Side-chain substitutions in a minibinder against a DUF5069 protein

The target, a DUF5069 domain-containing protein from unclassified Verrucomicrobiota: MDENLEKVKLLASDLRDSKEFPRSPRQTLADYVLAARAVDKCRAVLIGWEGEYHSNCPLDQRWLKFAEIDYDDFRSFVATGATDDEIAEWIGDHAKKRPRAEIIAWNNKERDLHLSDLPLELQEYMEDYIQQFIPRNRVVHHWFDVYDLEEERI

The starting design, a 66-residue minibinder: MPRMGNLFAVLVRFVRLVERKNGGKPFSEEEVLEAVKRFYELQGGDFTPEARELAKEVARELARQN

Modelled complex:
Amino acid sequence: MDENLEKVKLLASDLRDSKEFPRSPRQTLADYVLAARAVDKCRAVLIGWEGEYHSNCPLDQRWLKFAEIDYDDFRSFVATGATDDEIAEWIGDHAKKRPRAEIIAWNNKERDLHLSDLPLELQEYMEDYIQQFIPRNRVVHHWFDVYDLEEERI
Amino acid sequence: MPRMGNLFAVLVRFVRLVERKNGGKPFSEEEVLEAVKRFYELQGGDFTPEARELAKEVARELARQN
């Protein structure tokens, strides 16, 4: 148990106080967008480094529901101290079987989510959010732009 | 300054937005839980036991601000 958490600690990002950020929602693991980010948040939670981030948030659930992976099963595997490659293999073994082309199509739909593709209530939220927190000289068209801008990737 | 990745802060702001649309009256705990559940559902997620506990924390924070 403690040995596994030491392995997790060697791999985790420290998400406290803006020291580091989880990977972009656009970045893939096991061919899925959102999955790399979910791993980073899960590792951080396991060792108390999550800061303001929450594992199994609605964004993580978008990937987990598409892949048909139970969060508790995923978290239990990450808790073994598995590497990204081992987690990717585990995801491939436990996800709903799909042709890779279908996963790619889903990835592109997720990456391409424009603000206008969001449900209206979320569009209203994002409009107020962007006006308040995103510098006016930055262009925001895609939902994921907000995460990447705020986490200093773009 | 809170980020979009700070789910707690996002939920507090979302509930305040919904309150304003409903006349500005502070929501009860039950109304906060329903708003948070709605936020999860808008993204295709489930209102898990973890989400419910987070919603209770959101309700306590909103009550503190009031």
């Amino acid at each position: 148990m403690d040995e596994n958490l030491e392995k997790v600690k060697l791999l985790a990002s420290d998400l406290r106080d803006s020291k580091e950020f989880p990977r972009s929602p656009r970045q893939t693991l096991a061919d899925y967008v959102l999955a790399a980010r979910a791993v980073d948040k899960c590792r951080a939670v396991l060792i108390g480094w999550e800061g303001e981030y929450h594992s199994n948030c609605p964004l993580d659930q978008r990937w987990l529901k598409f892949a048909e992976i139970d969060y508790d099963d995923f978290r239990s595997f990450v808790a073994t101290g598995a590497t990204d490659d081992e987690i990717a293999e585990w995801i491939g073994d436990h996800a709903k079987k799909r042709p890779r082309a279908e996963i790619i199509a889903w990835n592109n739909k997720e990456r391409d989510l424009h603000l206008s593709d969001l449900p209206l209530e979320l569009q209203e939220y994002m409009e107020d959010y962007i006006q308040q927190f995103i510098p006016r000289n930055r262009v925001v068209h895609h939902w994921f732009d907000v995460y990447d801008l705020e986490e200093e990737r773009i | 300054m809170p980020r979009m990745g700070n789910l707690f802060a996002v939920l507090v702001r979302f509930v305040r937005l919904v309150e304003r649309k409903n006349g500005g009256k502070p929501f009860s705990e039950e109304e906060v839980l329903e708003a948070v559940k709605r936020f999860y559902e808008l993204q295709g997620g489930d209102f898990t036991p973890e989400a419910r506990e987070l919603a209770k924390e959101v309700a306590r924070e909103l009550a503190r601000q009031n």

The target site combined an aromatic surface (Y125, Y129, F133), a nonpolar patch around P58 and W143, and acidic residues including E52, E121, E124 and E150. The binder met it mainly through its N-terminal loop and first two helices. Nothing was measured in a lab: the structures were computed, and each effect was judged from a model's assessment of the interface.

Each design was made from the current lead, the best design up to that point, and compared with it. Substituted residues always belong to the binder, and the partners they touch belong to the target.

The first design carried L17→F in helix 1, where leucine rested against target Y125. The substitution was predicted to boost binding, and this design became the current lead. Phenylalanine kept Y125 and also reached E124, so its broader ring probably covered the target helix more fully.

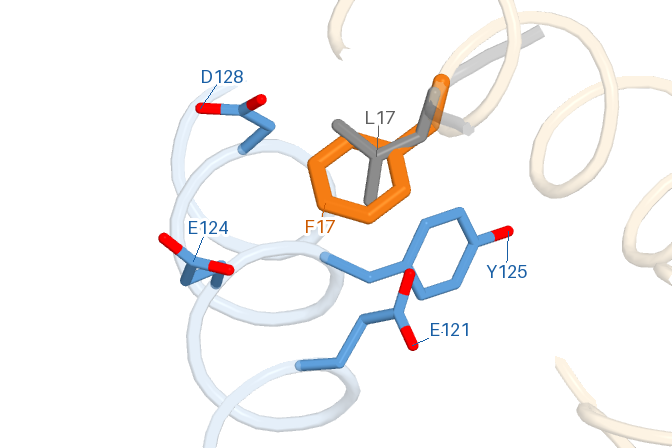
L17→F near target E121, E124, Y125 and D128, with the old side chain gray, the new one orange and target residues blue. Here and below, any dashes link polar atoms that lie close in one sampled model; the discussion ignores those that don't recur across predictions.

In helix 2, L42→N replaced a leucine touching target P119. Predicted binding stayed about the same, and the current lead was kept. Asparagine still met P119, suggesting that this contact did not require a hydrophobic side chain.

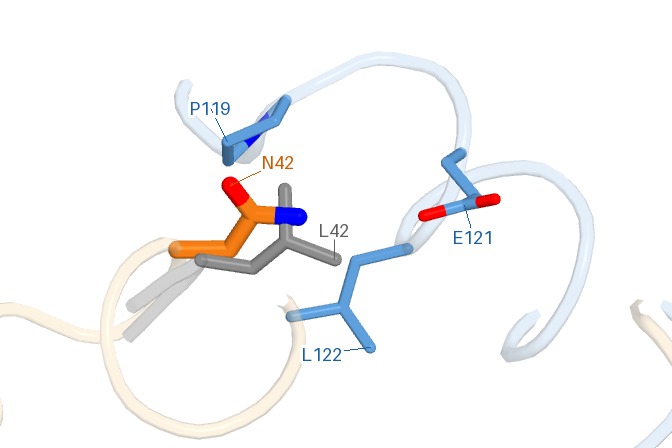
L42→N beside target P119, E121 and L122.

L7→Q altered a helix 1 leucine lying against target H54, C57 and P58. The design was expected to bind about equally well and was set aside. Glutamine lost C57 but retained the other partners, which apparently sufficed.

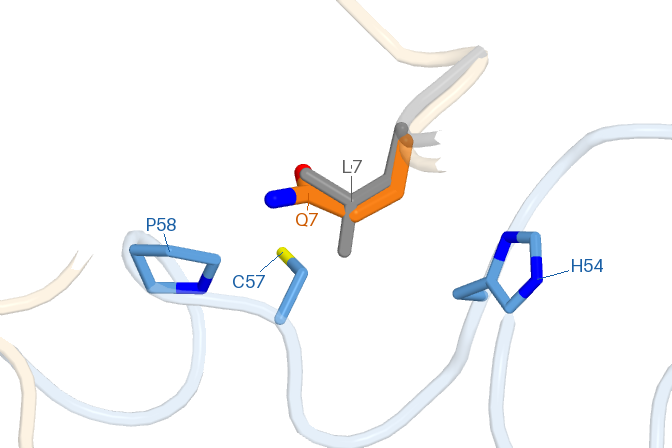
L7→Q with target H54, C57 and P58.

Q43→W exchanged a helix 2 glutamine that touched target P58 and hydrogen-bonded through its backbone to R62. Expected binding was essentially unchanged, so glutamine stayed. Tryptophan spread across P58, R62, L118, L122 and W143, but the backbone bond disappeared, as did the salt bridge from binder R3 to target E152. Gains and losses may have cancelled.

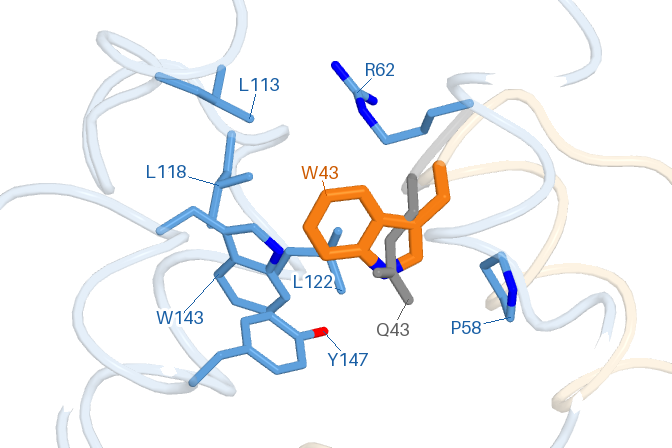
Q43→W among target P58, R62, L118, L122 and W143.

F14→I + R38→E changed a helix 1 ring contacting target Y125 and a helix 2 arginine salt-bridged to E121. The pair was predicted to diminish binding and was dropped. Isoleucine still touched Y125, although binder V10 lost its hold on that tyrosine, and the new glutamate put negative charge beside E121. Repulsion and looser packing were both plausible causes, but neither substitution was tested alone.

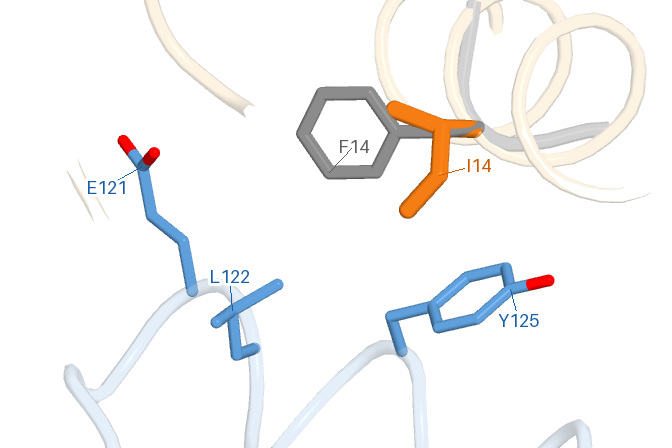
F14→I near target E121, L122 and Y125.

In the N-terminal loop, P2→K replaced a proline resting on target F133. Modelled binding held level, and the current lead stood. Lysine kept that contact and added a backbone hydrogen bond to Y129, perhaps worth little in a loop that could also bond to water.

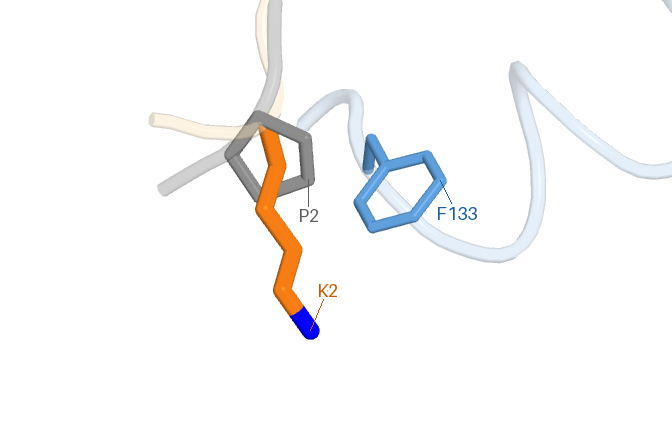
P2→K beside target F133.

Q43→A returned to the glutamine that met target P58 and made a backbone bond to R62. This design was expected to be a stronger binder and became the current lead. Alanine preserved both interactions and touched W143. It may have suited the nonpolar patch by removing a polar amide while keeping the backbone bond that tryptophan had lost.

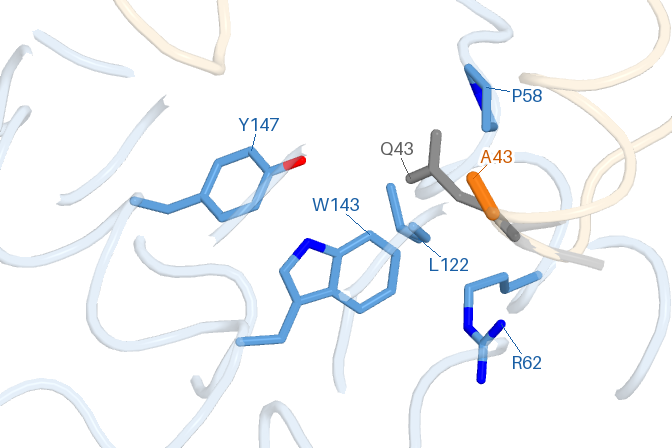
Q43→A with target P58, R62 and W143.

G5→R + F17→Y altered a loop glycine that only grazed target residues such as E52, Y53 and Y147, along with the phenylalanine against E124 and Y125. The result was expected to be a much weaker binder and was discarded. Arginine reached S18, F21, Y53 and E150 and salt-bridged to E52, while binder R3 lost its F21 contact and its bond to the E150 backbone. Tyrosine hydrogen-bonded to E124 but left Y125, and binder K21 lost its salt bridge to E121. Loop crowding, poorer aromatic packing or both could have been responsible.

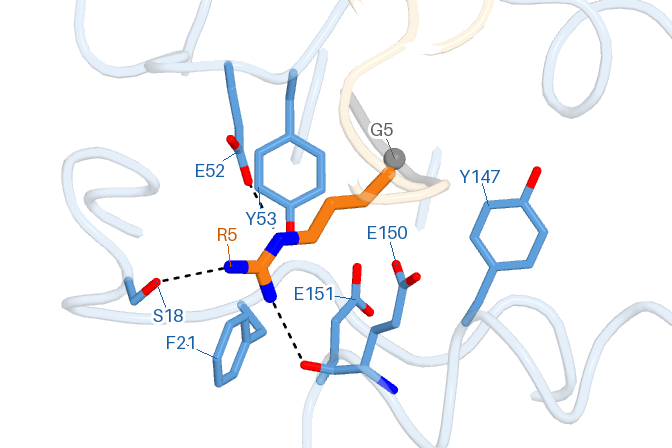
G5→R among target S18, F21, E52, Y53 and E150.

L33→I changed a helix 2 leucine with no consistent target partner. It left predicted binding much as it was and was not kept. Isoleucine likewise made no lasting contact, as might be expected for a conservative swap away from the interface.

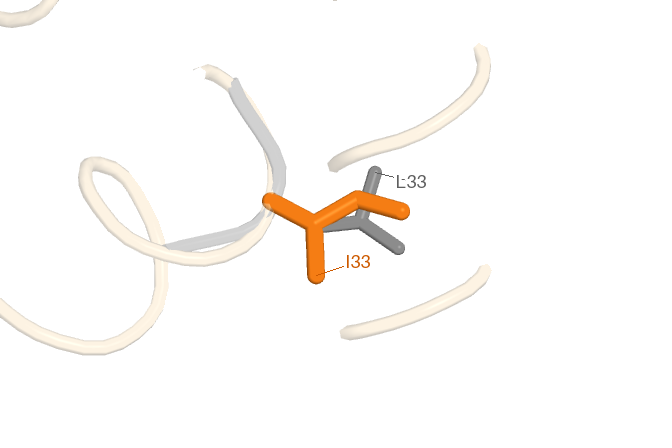
L33→I, with no target residue close enough to draw.

D46→E + L54→E involved a loop aspartate, salt-bridged to target K65 and backbone-bonded to Q61, and a helix 3 leucine touching target H54. No clear change in binding was predicted, and neither was retained. Binder E46 kept Q61 but lost K65. New hydrogen bonds, from binder E54 to H54 and from the binder G45 backbone to K65, may have compensated.

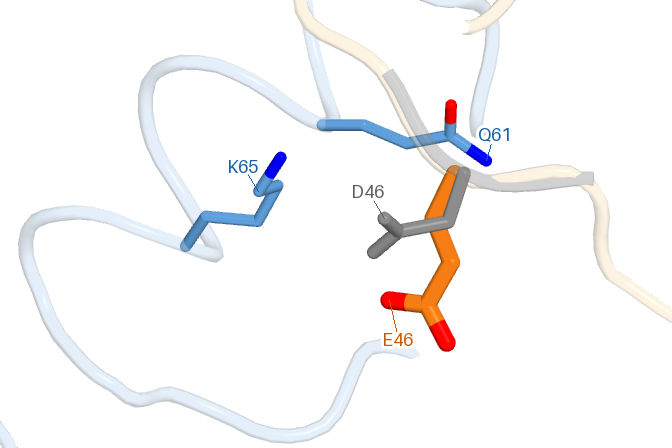
D46→E beside target Q61 and K65.

R3→N replaced a loop arginine that lay against target F21 and E150 and hydrogen-bonded to S18 and the E150 backbone. Expected binding was comparable, leaving the current lead in place. Asparagine bonded instead to Y53 and, through its backbone, to Y129, possibly making up for the lost contacts.

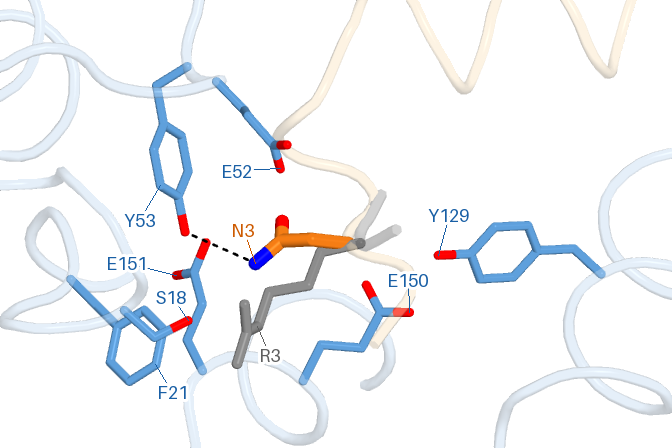
R3→N near target S18, Y53, Y129 and E150.

R3→L put a hydrophobic residue in place of the same arginine beside S18, F21 and E150. The predicted effect on binding was negligible, so arginine remained. Leucine leaned on Y53 and E150 without hydrogen bonds, suggesting that those bonds were dispensable.

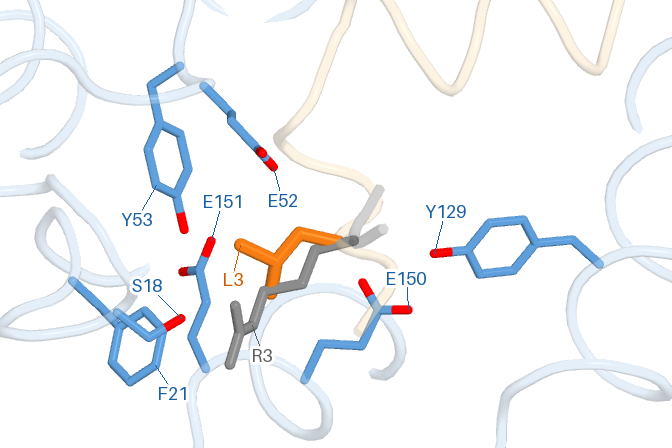
R3→L near target F21, Y53 and E150.

R3→S shortened the side chain that had reached S18, F21 and E150. This design was expected to bind much like the current lead and did not replace it. Serine made only a backbone bond to Y129, so length apparently mattered little here.

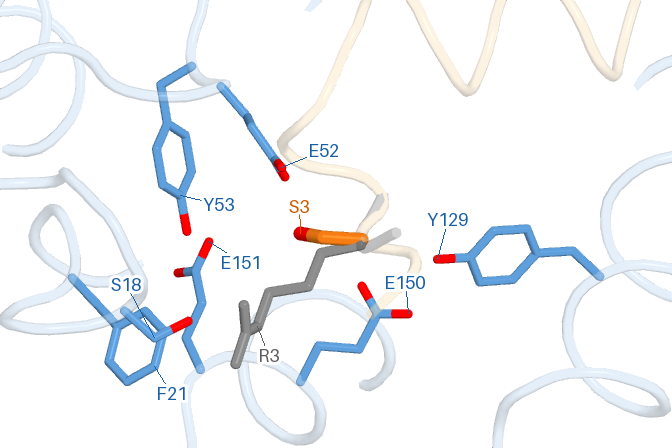
R3→S near target S18, F21, Y129 and E150.

L42→D revisited the helix 2 leucine, which now touched target P119, E121 and L122. Computed binding hardly moved, and leucine was kept. Aspartate contacted P119 and L122 but sat near the like-charged E121. Added contacts from binder F14, R38 and F39 may have offset any repulsion.

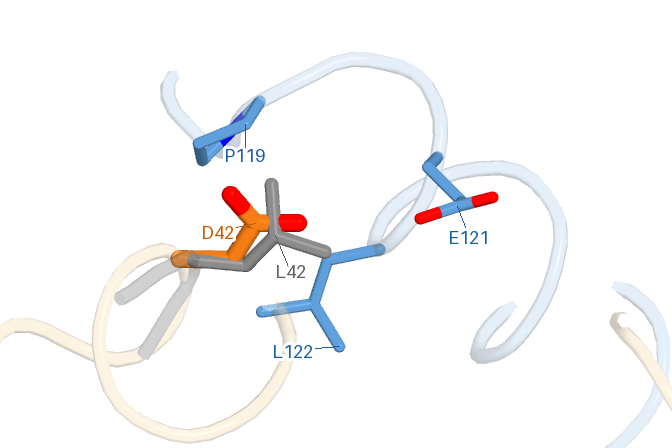
L42→D beside target P119, E121 and L122.

G44→W changed the loop glycine just after helix 2, whose backbone bonded to target K65. It was predicted to diminish binding and was rejected. That bond survived, but binder A43 lost R62 and W143, and binder Y40 lost Q61. The bulky residue probably distorted a turn suited to glycine.

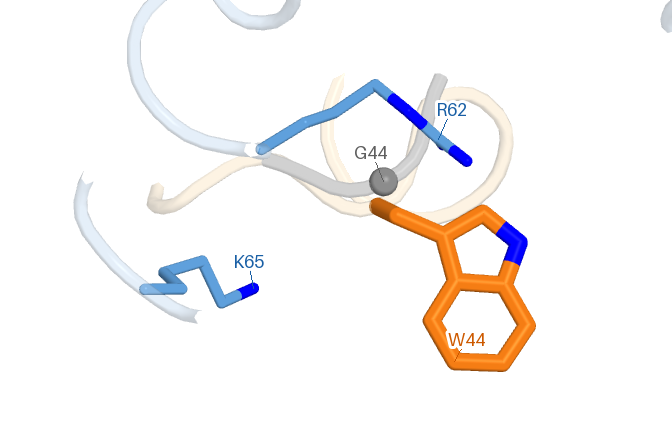
G44→W with target R62 and K65.

R3→M offered a long, uncharged replacement for the arginine at S18, F21 and E150. Binding was predicted to be similar, and the current lead stayed. Methionine lay along F21, E150 and E151, again suggesting that positive charge was optional here.

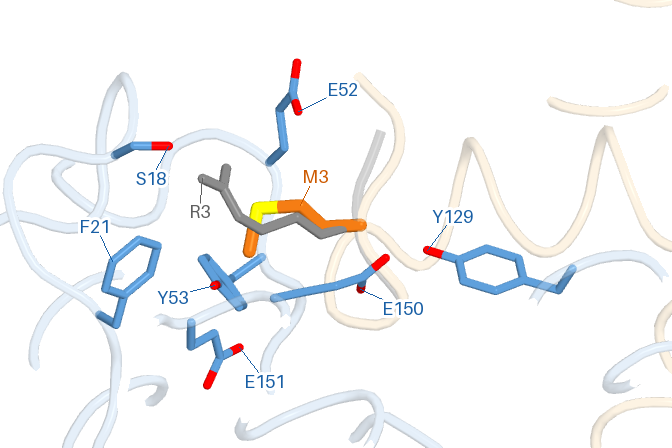
R3→M near target F21, E150 and E151.

P2→M + R13→L replaced a proline that now only brushed target Y129, F133 and E150, and a helix 1 arginine that touched Y125 and F133 and hydrogen-bonded to Q132. Together they were predicted to boost binding, and both entered the current lead. Each new side chain contacted Y129 and F133, and leucine kept Y125 while giving up Q132. Better hydrophobic cover of the aromatic surface was a likely reason, though the credit could not be divided.

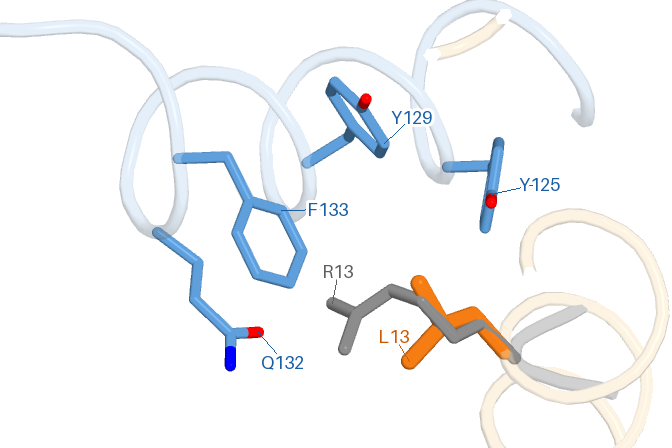
R13→L among target Y125, Y129, Q132 and F133.

L54→F enlarged the helix 3 residue touching target H54. The design was expected to be an about equal binder and was not adopted. Phenylalanine simply met H54 again, suggesting that this peripheral contact had little use for extra bulk.

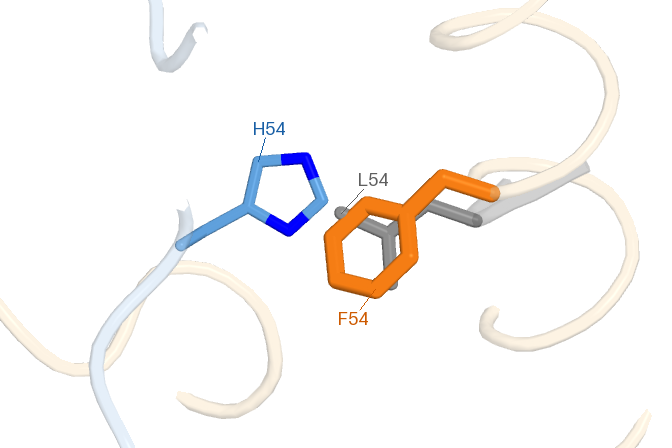
L54→F beside target H54.

R3→E reversed the charge of the arginine that contacted S18, F21 and E150 and, in this lead, salt-bridged to E152. A weaker binder was expected, so arginine was retained. Glutamate kept only a hydrogen bond to S18. Because the uncharged replacements had been tolerated, albeit in an earlier lead, repulsion from nearby target acids was a likelier cause than the loss of arginine itself.

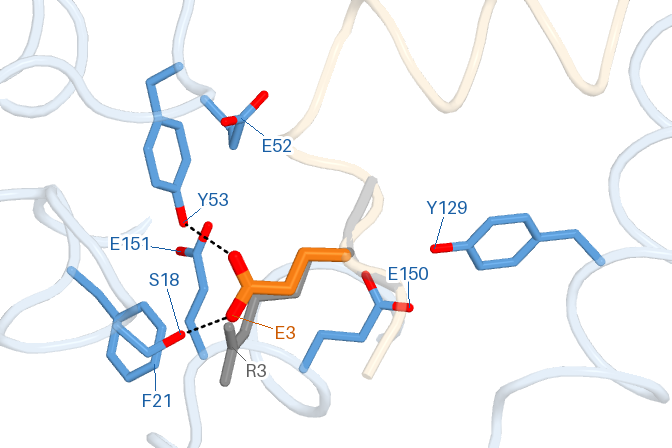
R3→E near target S18, E52, E150 and E151.

The best design overall carried P2→M + R13→L + L17→F + Q43→A and was expected to be a much stronger binder than the start.

Its sequence: MMRMGNLFAVLVLFVRFVERKNGGKPFSEEEVLEAVKRFYELAGGDFTPEARELAKEVARELARQN

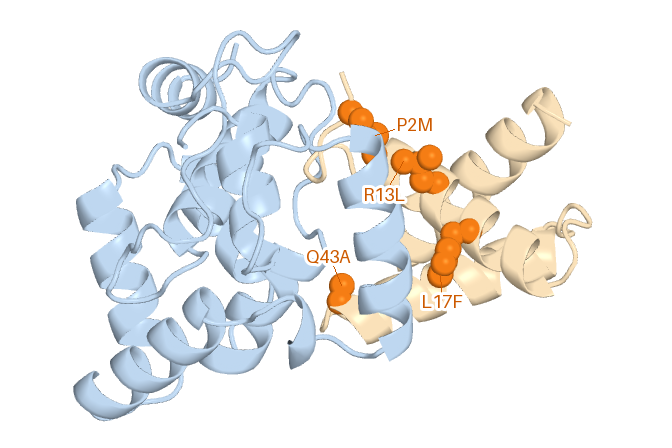
The final complex, with the target pale blue, the binder pale orange and side chains that differ from the start as orange spheres.

Against this target, the predictions favored hydrophobic cover over Y125, Y129 and F133, supplied by binder M2, M4, V10, L13, F14 and F17. Beside target P58 and W143, they favored alanine at position 43 with its backbone bond to R62 intact. Around these patches, binder R20, K21 and R38 paired with target acids, although none was tested alone. Position 3 accepted arginine or varied uncharged residues, and positions 7, 33, 42, 46 and 54 tolerated the replacements tried.

The predictions argued against an acid at binder position 3 and a bulky replacement for G44. They also disfavored F14→I + R38→E and especially G5→R + F17→Y, each judged only as a pair. The favored binder therefore kept glycine at positions 5 and 44, set nonpolar side chains against the target's aromatic rings, and faced its acidic residues mostly with positive or neutral ones.